Scientist: The target is a DUF3291 domain-containing protein from Bacteroidota, possibly a single domain of it. The site is a helical surface mixing aromatic and charged side chains, and the design is a 94-residue minibinder.

Target sequence: MEYHLAQANIALFKAPLTDPVMKEFVDFLEPVNRFAEESKGFIWRLKDEQGRSASYIESPFKDDMMAVNISVREDLPSFKDFVYGSVHSYFLRNKKKWFDLKGTSLFVLWWLPKGELPTLEMAKEKLDALEANGASPSAFTLREFFDPTGKKIDV

Starting binder: SLLNELFDKLEKVEDEDDIEKIIDYIKEMIKETKDPEEKAALEEALKAVQEAMKMSDEELQKAIIELLSNHKKNPEVFKKKLALFFNVMLVRNR

Folding the sequences together gives this model.
């Protein structure tokens, strides 16, 4: 069976997206997301009803300030190319500008059967499993990574 | 390549003094290189770094958005300019 790599992360915004402190982040959202969609191996990302960033979607995690991101890429190399690229690296290195670092901030990876798409419920289940049990073949991280057969590998 | 080494150094900058050291390094390499194509590339890189240092954060953000909109036309130029602009913004402690 073929698998694609799914990713989800949550973080608490420092302020509402309408606050001037968030202007840089908001102005980057659409151009950055379009760039991500054009990256090699990109398959899908969670969007609001208007096709915008998931940052505009009310969170099923029951907190309006909770940013939720879900995406699917073909494989690990495609994911690493995007994550270690300058665009993603800038947002990661500037996370404290826009996100409350003392709040909830979680990140999870899992293998998704080809042809399936994740849901917010699935992403929540994966995040909860990682939090409760640590990394496993069903929900993992780059630090503790598992291939589609469930074998732990160094990445 | 010397350009790849320069952009690797840009990825590791922590403050504006590190960028000034990179500028001095490029100037030294321009004096030492005898290859006209390499020298022209280094001179272009120097100009780009010096220009980026003079741009405001608002100007840098607009330039980045324009680069993202045109990223398919010159992929290598895109990557290098993007890294430069993001790292200048990062070191300014905004």
């Amino acid at each position: 069976m073929e698998y694609h790599l799914a990713q989800a992360n949550i973080a608490l915004f420092k302020a509402p997206l309408t606050d001037p402190v968030m202007k840089e982040f908001v102005d980057f959202l659409e151009p950055v997301n379009r760039f991500a969609e054009e990256s090699k191996g990109f398959i899908w990302r969670l969007k609001d009803e208007q096709g915008r960033s998931a940052s505009y979607i009310e969170s099923p995690f029951k907190d309006d300030m909770m940013a939720v991101n879900i995406s699917v890429r073909e494989d690990l190399p495609s994911f690493k190319d995007f994550v270690y690229g300058s665009v993603h690296s800038y947002f990661l290195r500037n996370k404290k500008k826009w996100f409350d670092l003392k709040g909830t901030s979680l990140f999870v990876l899992w293998w998704l059967p080809k042809g399936e798409l994740p849901t917010l419920e699935m992403a929540k289940e994966k995040l909860d499993a990682l939090e409760a049990n640590g990394a496993s073949p069903s929900a993992f991280t780059l630090r503790e990574f598992f291939d589609p057969t469930g074998k732990k590998i160094d990445v | 390549s010397l350009l790849n080494e320069l952009f690797d150094k840009l990825e590791k900058v922590e403050d504006e003094d590190d960028i000034e050291k990179i500028i001095d390094y490029i100037k030294e390499m321009i004096k030492e290189t005898k290859d006209p194509e390499e020298k022209a590339a280094l001179e272009e890189a120097l100009k780009a770094v010096q220009e980026a240092m003079k741009m405001s954060d608002e100007e840098l953000q607009k330039a980045i958005i324009e680069l993202l909109s045109n990223h398919k036309k010159n992929p290598e130029v895109f990557k290098k300019k993007l890294a430069l602009f993001f790292n200048v913004m990062l070191v300014r402690n905004r």

Colleague: All structures and binding effects here are computed predictions, not measurements. The binder's helix 4 starts out against the target's Phe28, Pro31 and Phe35, while helix 5 extends over target Ser86, Val87, Tyr90 and Arg93.

Scientist: What happens if we change the binder's lysine 72 to asparagine and methionine 89 to tyrosine?

Colleague: That variant ranks worse, so the start remains the parent sequence. Originally, Lys72 in helix 4 rests against target Glu38, and Met89 in helix 5 against target Tyr90. The variant has no reliably modelled complex, and neither swap can be singled out.

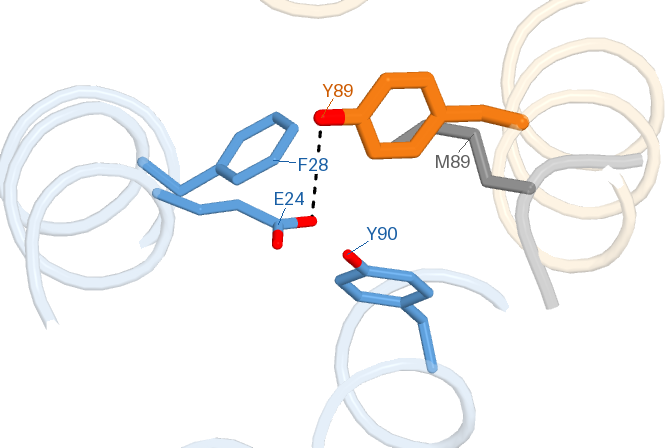
Methionine 89 to tyrosine near target Glu24, Phe28 and Tyr90, with the old side chain gray, the new one orange and target residues blue. Each close-up shows one of several predicted models, with close polar atoms joined by dashes; some don't hold up in repeat predictions, and the text doesn't count them.

Scientist: How about glutamine 61 to glutamate with histidine 71 to valine?

Colleague: Predicted binding is reduced, and both swaps are dropped. In helix 4, Gln61 lies against target Glu24 and Phe28 and hydrogen-bonds to the Glu24 backbone. His71 touches target Phe35 and hydrogen-bonds to Glu38. Losing those hydrogen-bond donors may matter, but the new placement is too uncertain to tell.

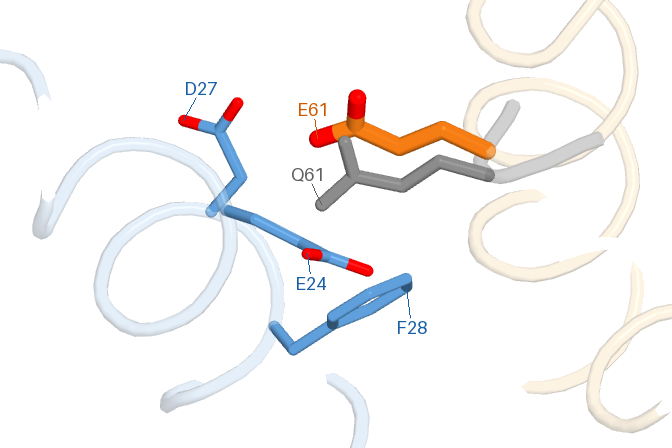
Glutamine 61 to glutamate, with target Glu24, Asp27 and Phe28.

Scientist: And glutamine 61 to phenylalanine alone?

Colleague: It ranks far worse and is discarded. A phenyl ring cannot make glutamine's hydrogen bond and may fit poorly beside the target's acidic Glu24 and Asp27. That is an inference, since no dependable binding arrangement emerges.

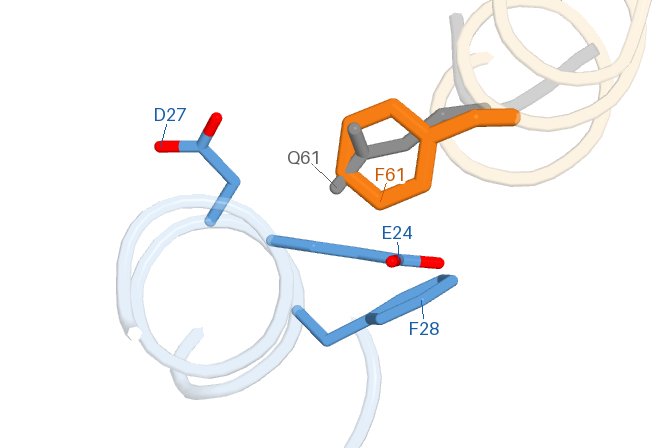
Glutamine 61 to phenylalanine, beside target Glu24, Asp27 and Phe28.

Scientist: In helix 5, what does phenylalanine 86 to leucine do?

Colleague: Predicted binding is about unchanged, so phenylalanine stays. Leucine no longer reaches target Phe28 but still meets Ser86, Val87 and Tyr90. A smaller hydrophobic side chain apparently covers enough of this patch.

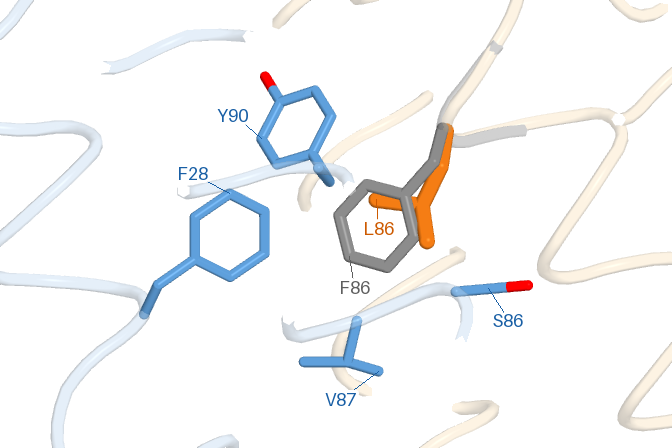
Phenylalanine 86 to leucine, among target Phe28, Ser86, Val87 and Tyr90.

Scientist: What about the binder's leucine 90 to tryptophan?

Colleague: This swap is expected to enhance affinity, and it enters the parent sequence. Both side chains reach from helix 5 to target Arg93, so the partner alone doesn't explain the gain. A broad aromatic ring may offer more surface to arginine's flat, charged end.

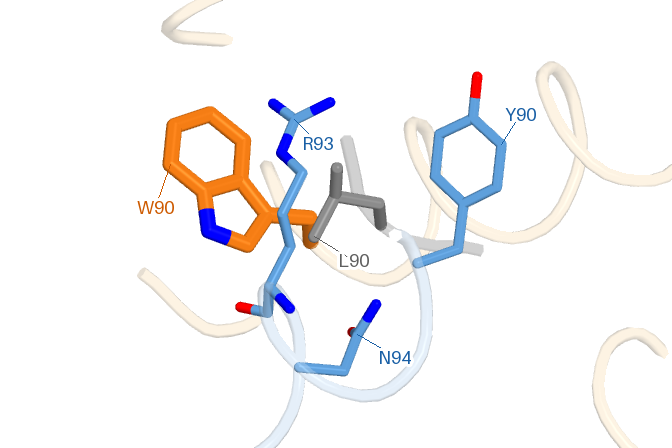
Leucine 90 to tryptophan, with target Tyr90, Arg93 and Asn94.

Scientist: Suppose we change phenylalanine 86 to arginine.

Colleague: That is predicted to impair binding severely, so it isn't kept. In the current parent sequence, Phe86 nestles against target Tyr90 and Phe91. Arginine keeps the Tyr90 contact and hydrogen-bonds to target Ser89 and the Ser86 backbone, but brings positive charge close to target Arg93. Repulsion and lost hydrophobic contact probably outweigh the new bonds.

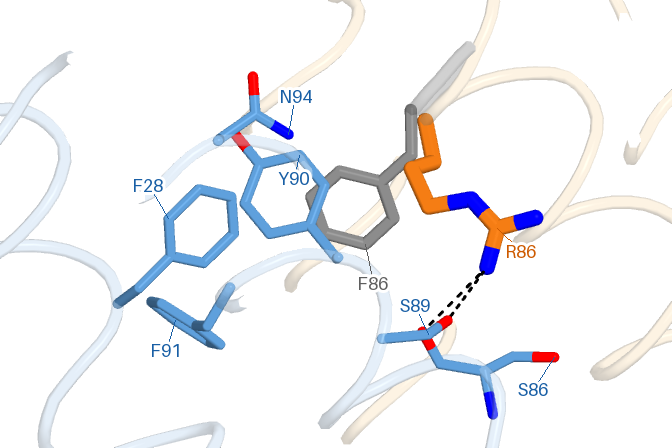
Phenylalanine 86 to arginine, amid target Ser86, Ser89, Tyr90 and Phe91.

Scientist: And methionine 89 to lysine together with tryptophan 90 to phenylalanine?

Colleague: Predicted binding is improved, and both swaps carry forward. Met89 only grazes target Glu24 and Lys97, whereas Lys89 lies along target Phe28 and Tyr90 and forms a salt bridge with Glu24. Phe90 retains tryptophan's contact with target Arg93 and adds Tyr90 and Asn94.

Elsewhere, the backbone of binder Val13 gains a hydrogen bond to target Arg93 and binder Lys72 meets target Glu38, while binder Gln61 loses its bond to the Glu24 backbone. Either swap, or both, could supply the benefit.

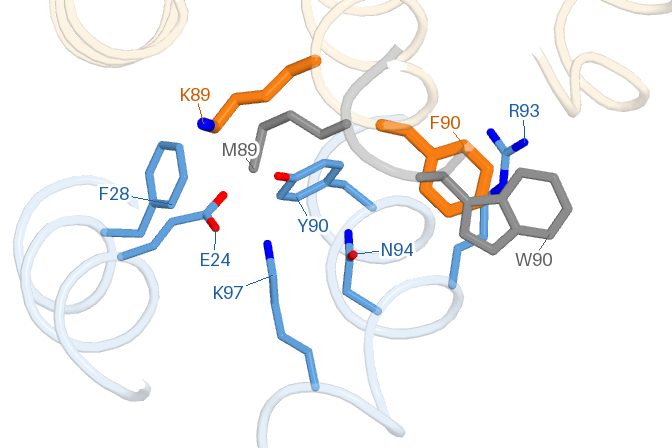
Methionine 89 to lysine and tryptophan 90 to phenylalanine, with target Glu24, Phe28, Tyr90, Arg93 and Asn94.

Scientist: How does lysine 79 to glutamate fare?

Colleague: It ranks about the same, leaving the parent sequence as it is. Lys79, in helix 5, has no consistent target partner, and glutamate merely brushes target Ser86. That may be why reversing the charge matters little. Binder Phe78 also loses contact with target Phe35, without evident cost.

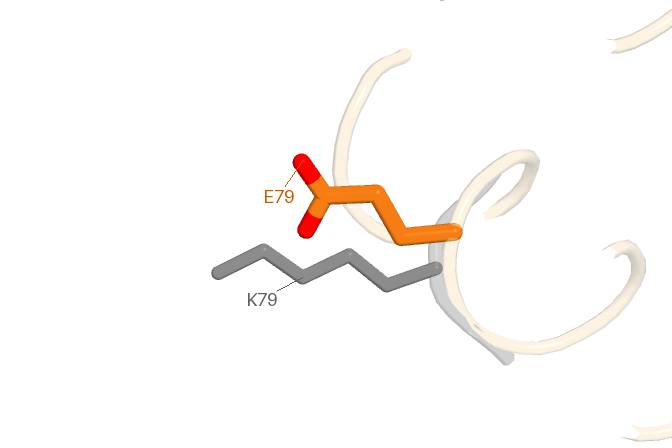
Lysine 79 to glutamate, with no target residue near enough to draw.

Scientist: What about lysine 89 to leucine?

Colleague: The variant is inferior by the score, so lysine stays. Leucine preserves the contacts with target Phe28 and Tyr90 but gives up Glu24, and binder Leu82 slips away from target Ser86. This single swap suggests that lysine's salt bridge adds something hydrophobic contact alone cannot.

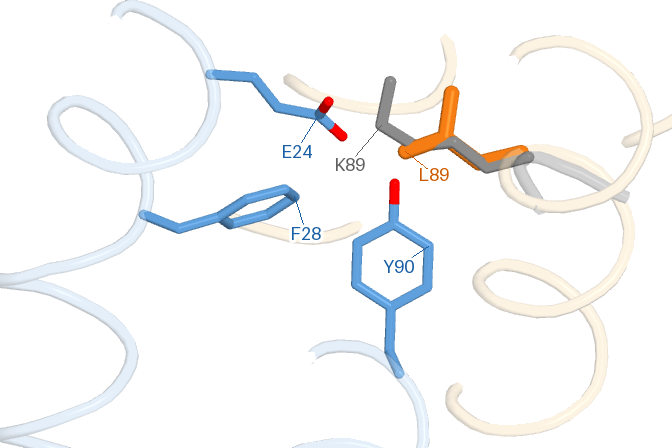
Lysine 89 to leucine, beside target Glu24, Phe28 and Tyr90.

Scientist: And asparagine 87 to glycine?

Colleague: Predicted binding is essentially unchanged, and the swap isn't adopted. The hydrogen bond from this helix 5 position to target Arg93 disappears, as does binder Leu82's contact with target Ser86. However, Arg93 gains a hydrogen bond to the binder's Glu11 backbone and a salt bridge with its Glu14, which may compensate.

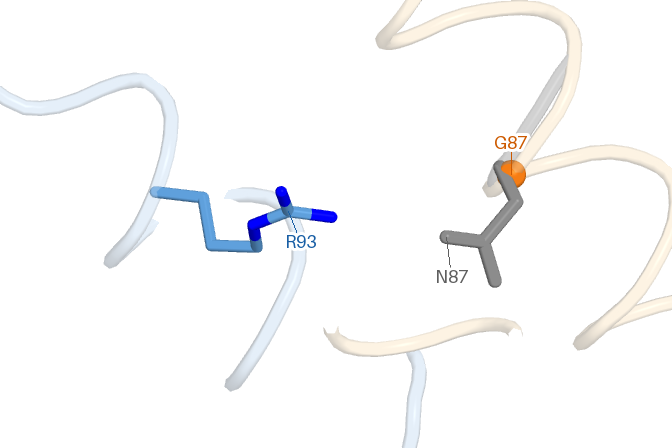
Asparagine 87 to glycine, with target Arg93.

Scientist: What comes of glutamate 14 to tyrosine?

Colleague: It ranks roughly level with the parent sequence, which we retain. In this binder loop, glutamate only skims target Arg93 and tyrosine finds no lasting partner, so the position seems peripheral. Other contacts shuffle: binder Gln61 bonds to target Asp27, binder Leu68 reaches target Phe28, and binder Leu82 leaves target Ser86 to replace binder Phe78 against target Phe35.

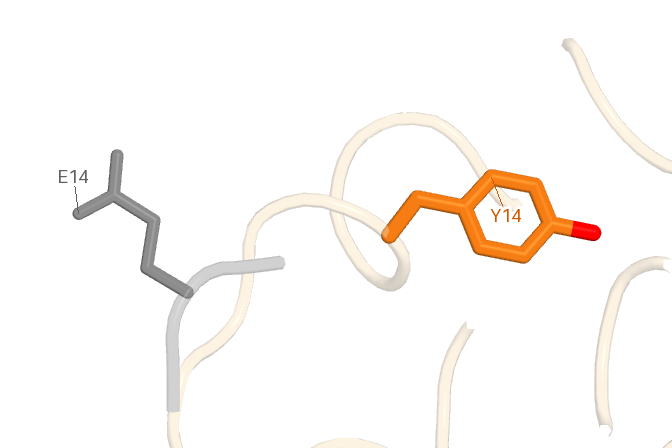
Glutamate 14 to tyrosine, with the old binder overlaid on the new pose and no target residue close enough to draw.

Scientist: How about glutamine 61 to lysine?

Colleague: Expected affinity is about the same, so glutamine remains. Lysine keeps the contact with target Phe28 and forms a salt bridge with Asp27, while binder Lys72 forms one with target Glu38. But Lys61 also approaches target Lys23, and binder Asp57 nears target Glu24. Those like charges plausibly cancel the gains. Binder Leu82 again parts from target Ser86.

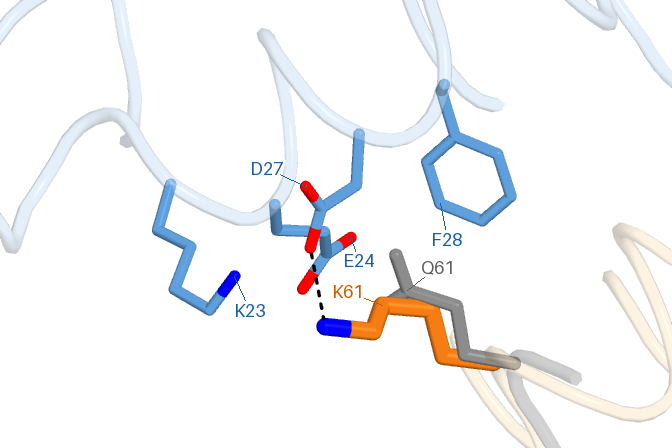
Glutamine 61 to lysine, among target Lys23, Glu24, Asp27 and Phe28.

Scientist: What if we pair lysine 89 to histidine with phenylalanine 90 to valine?

Colleague: The pair is expected to reduce affinity greatly and is rejected. His89 still touches target Tyr90, but trades the Glu24 salt bridge for a hydrogen bond and misses Phe28. Val90 reaches target Tyr90 but no longer Arg93 or Asn94. Binder Val13 loses its bond to Arg93, though binder Leu68 gains target Phe28. Shorter reach at both positions may be responsible, but their shares can't be separated.

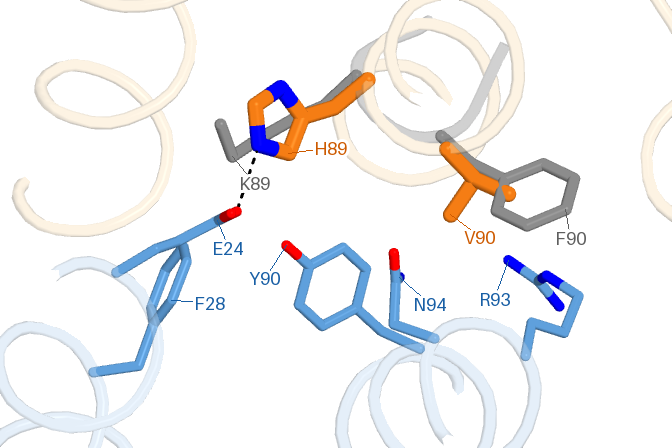
Lysine 89 to histidine and phenylalanine 90 to valine, with target Glu24, Phe28, Tyr90, Arg93 and Asn94.

Scientist: And phenylalanine 78 to threonine?

Colleague: This variant ranks better and becomes the parent sequence. Phe78, in helix 5, leans on target Phe35, whereas threonine makes no persistent target contact. Binder Leu82 shifts from target Ser86 to Phe35, and binder Gln61 hydrogen-bonds to target Asp27. Removing the ring may let the helices settle more comfortably. Still, similar shifts accompany the tyrosine 14 variant without benefit, so the contacts don't fully explain this.

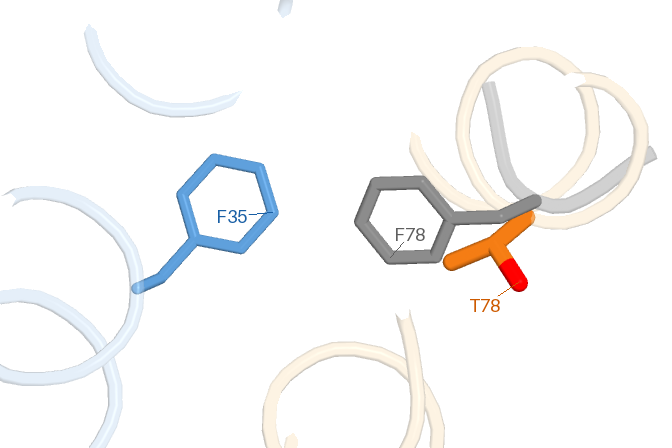
Phenylalanine 78 to threonine, with target Phe35.

Scientist: What about valine 13 to isoleucine combined with lysine 79 to glutamate?

Colleague: Together they are predicted to impair binding, so neither is kept. Glu79 hydrogen-bonds to the side chain and backbone of target Ser86, which lysine hardly reaches. In the binder loop, however, Ile13 loses valine's backbone bond to target Arg93 and keeps only a glancing contact. That loss is a reasonable suspect, since the glutamate swap alone is neutral, but that comparison uses an earlier parent sequence.

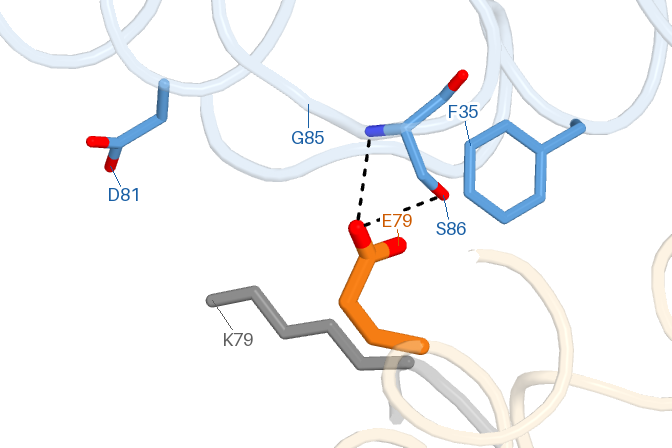
Lysine 79 to glutamate, near target Phe35, Asp81, Gly85 and Ser86.

Scientist: Which design is best overall?

Colleague: The one carrying phenylalanine 78 to threonine, methionine 89 to lysine and leucine 90 to phenylalanine. It ranks far better than the start, and its interface is predicted with confidence.

Final binder: SLLNELFDKLEKVEDEDDIEKIIDYIKEMIKETKDPEEKAALEEALKAVQEAMKMSDEELQKAIIELLSNHKKNPEVTKKKLALFFNVKFVRNR

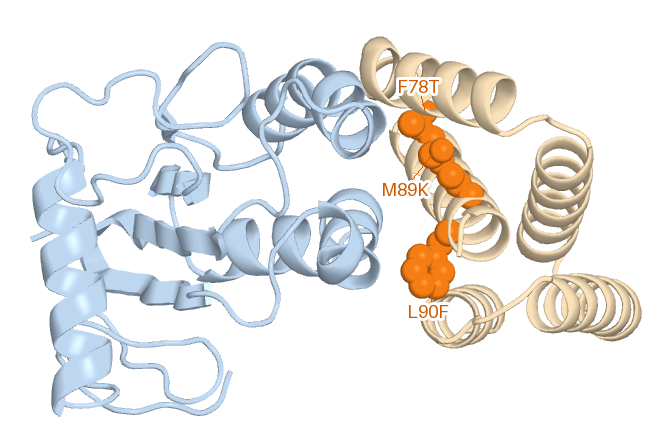
The whole final complex, with the target pale blue, the binder pale orange and side chains that differ from the start as orange spheres.

Scientist: So what does this target want from a binder?

Colleague: The predictions favor a hydrophobic face with well-matched polar edges. Binder Ile64, Ile65, Leu68 and Leu82 cover the target's Phe28, Pro31 and Phe35, although no variant changes them, and binder His71 and Lys72 meet target Glu38. On helix 5, the favored choices are phenylalanine or leucine at 86, lysine at 89 to pair with target Glu24, and an aromatic ring at 90 against target Arg93. Threonine is preferred to phenylalanine at 78. Position 61 suits a flexible polar residue such as glutamine or lysine, and Val13's backbone bond to the target seems worth preserving.

The predictions argue against phenylalanine at 61, arginine at 86, leucine at 89, and shortening 89 and 90 together. They also suggest that an added hydrogen bond or salt bridge may bring no gain when it places like charges side by side.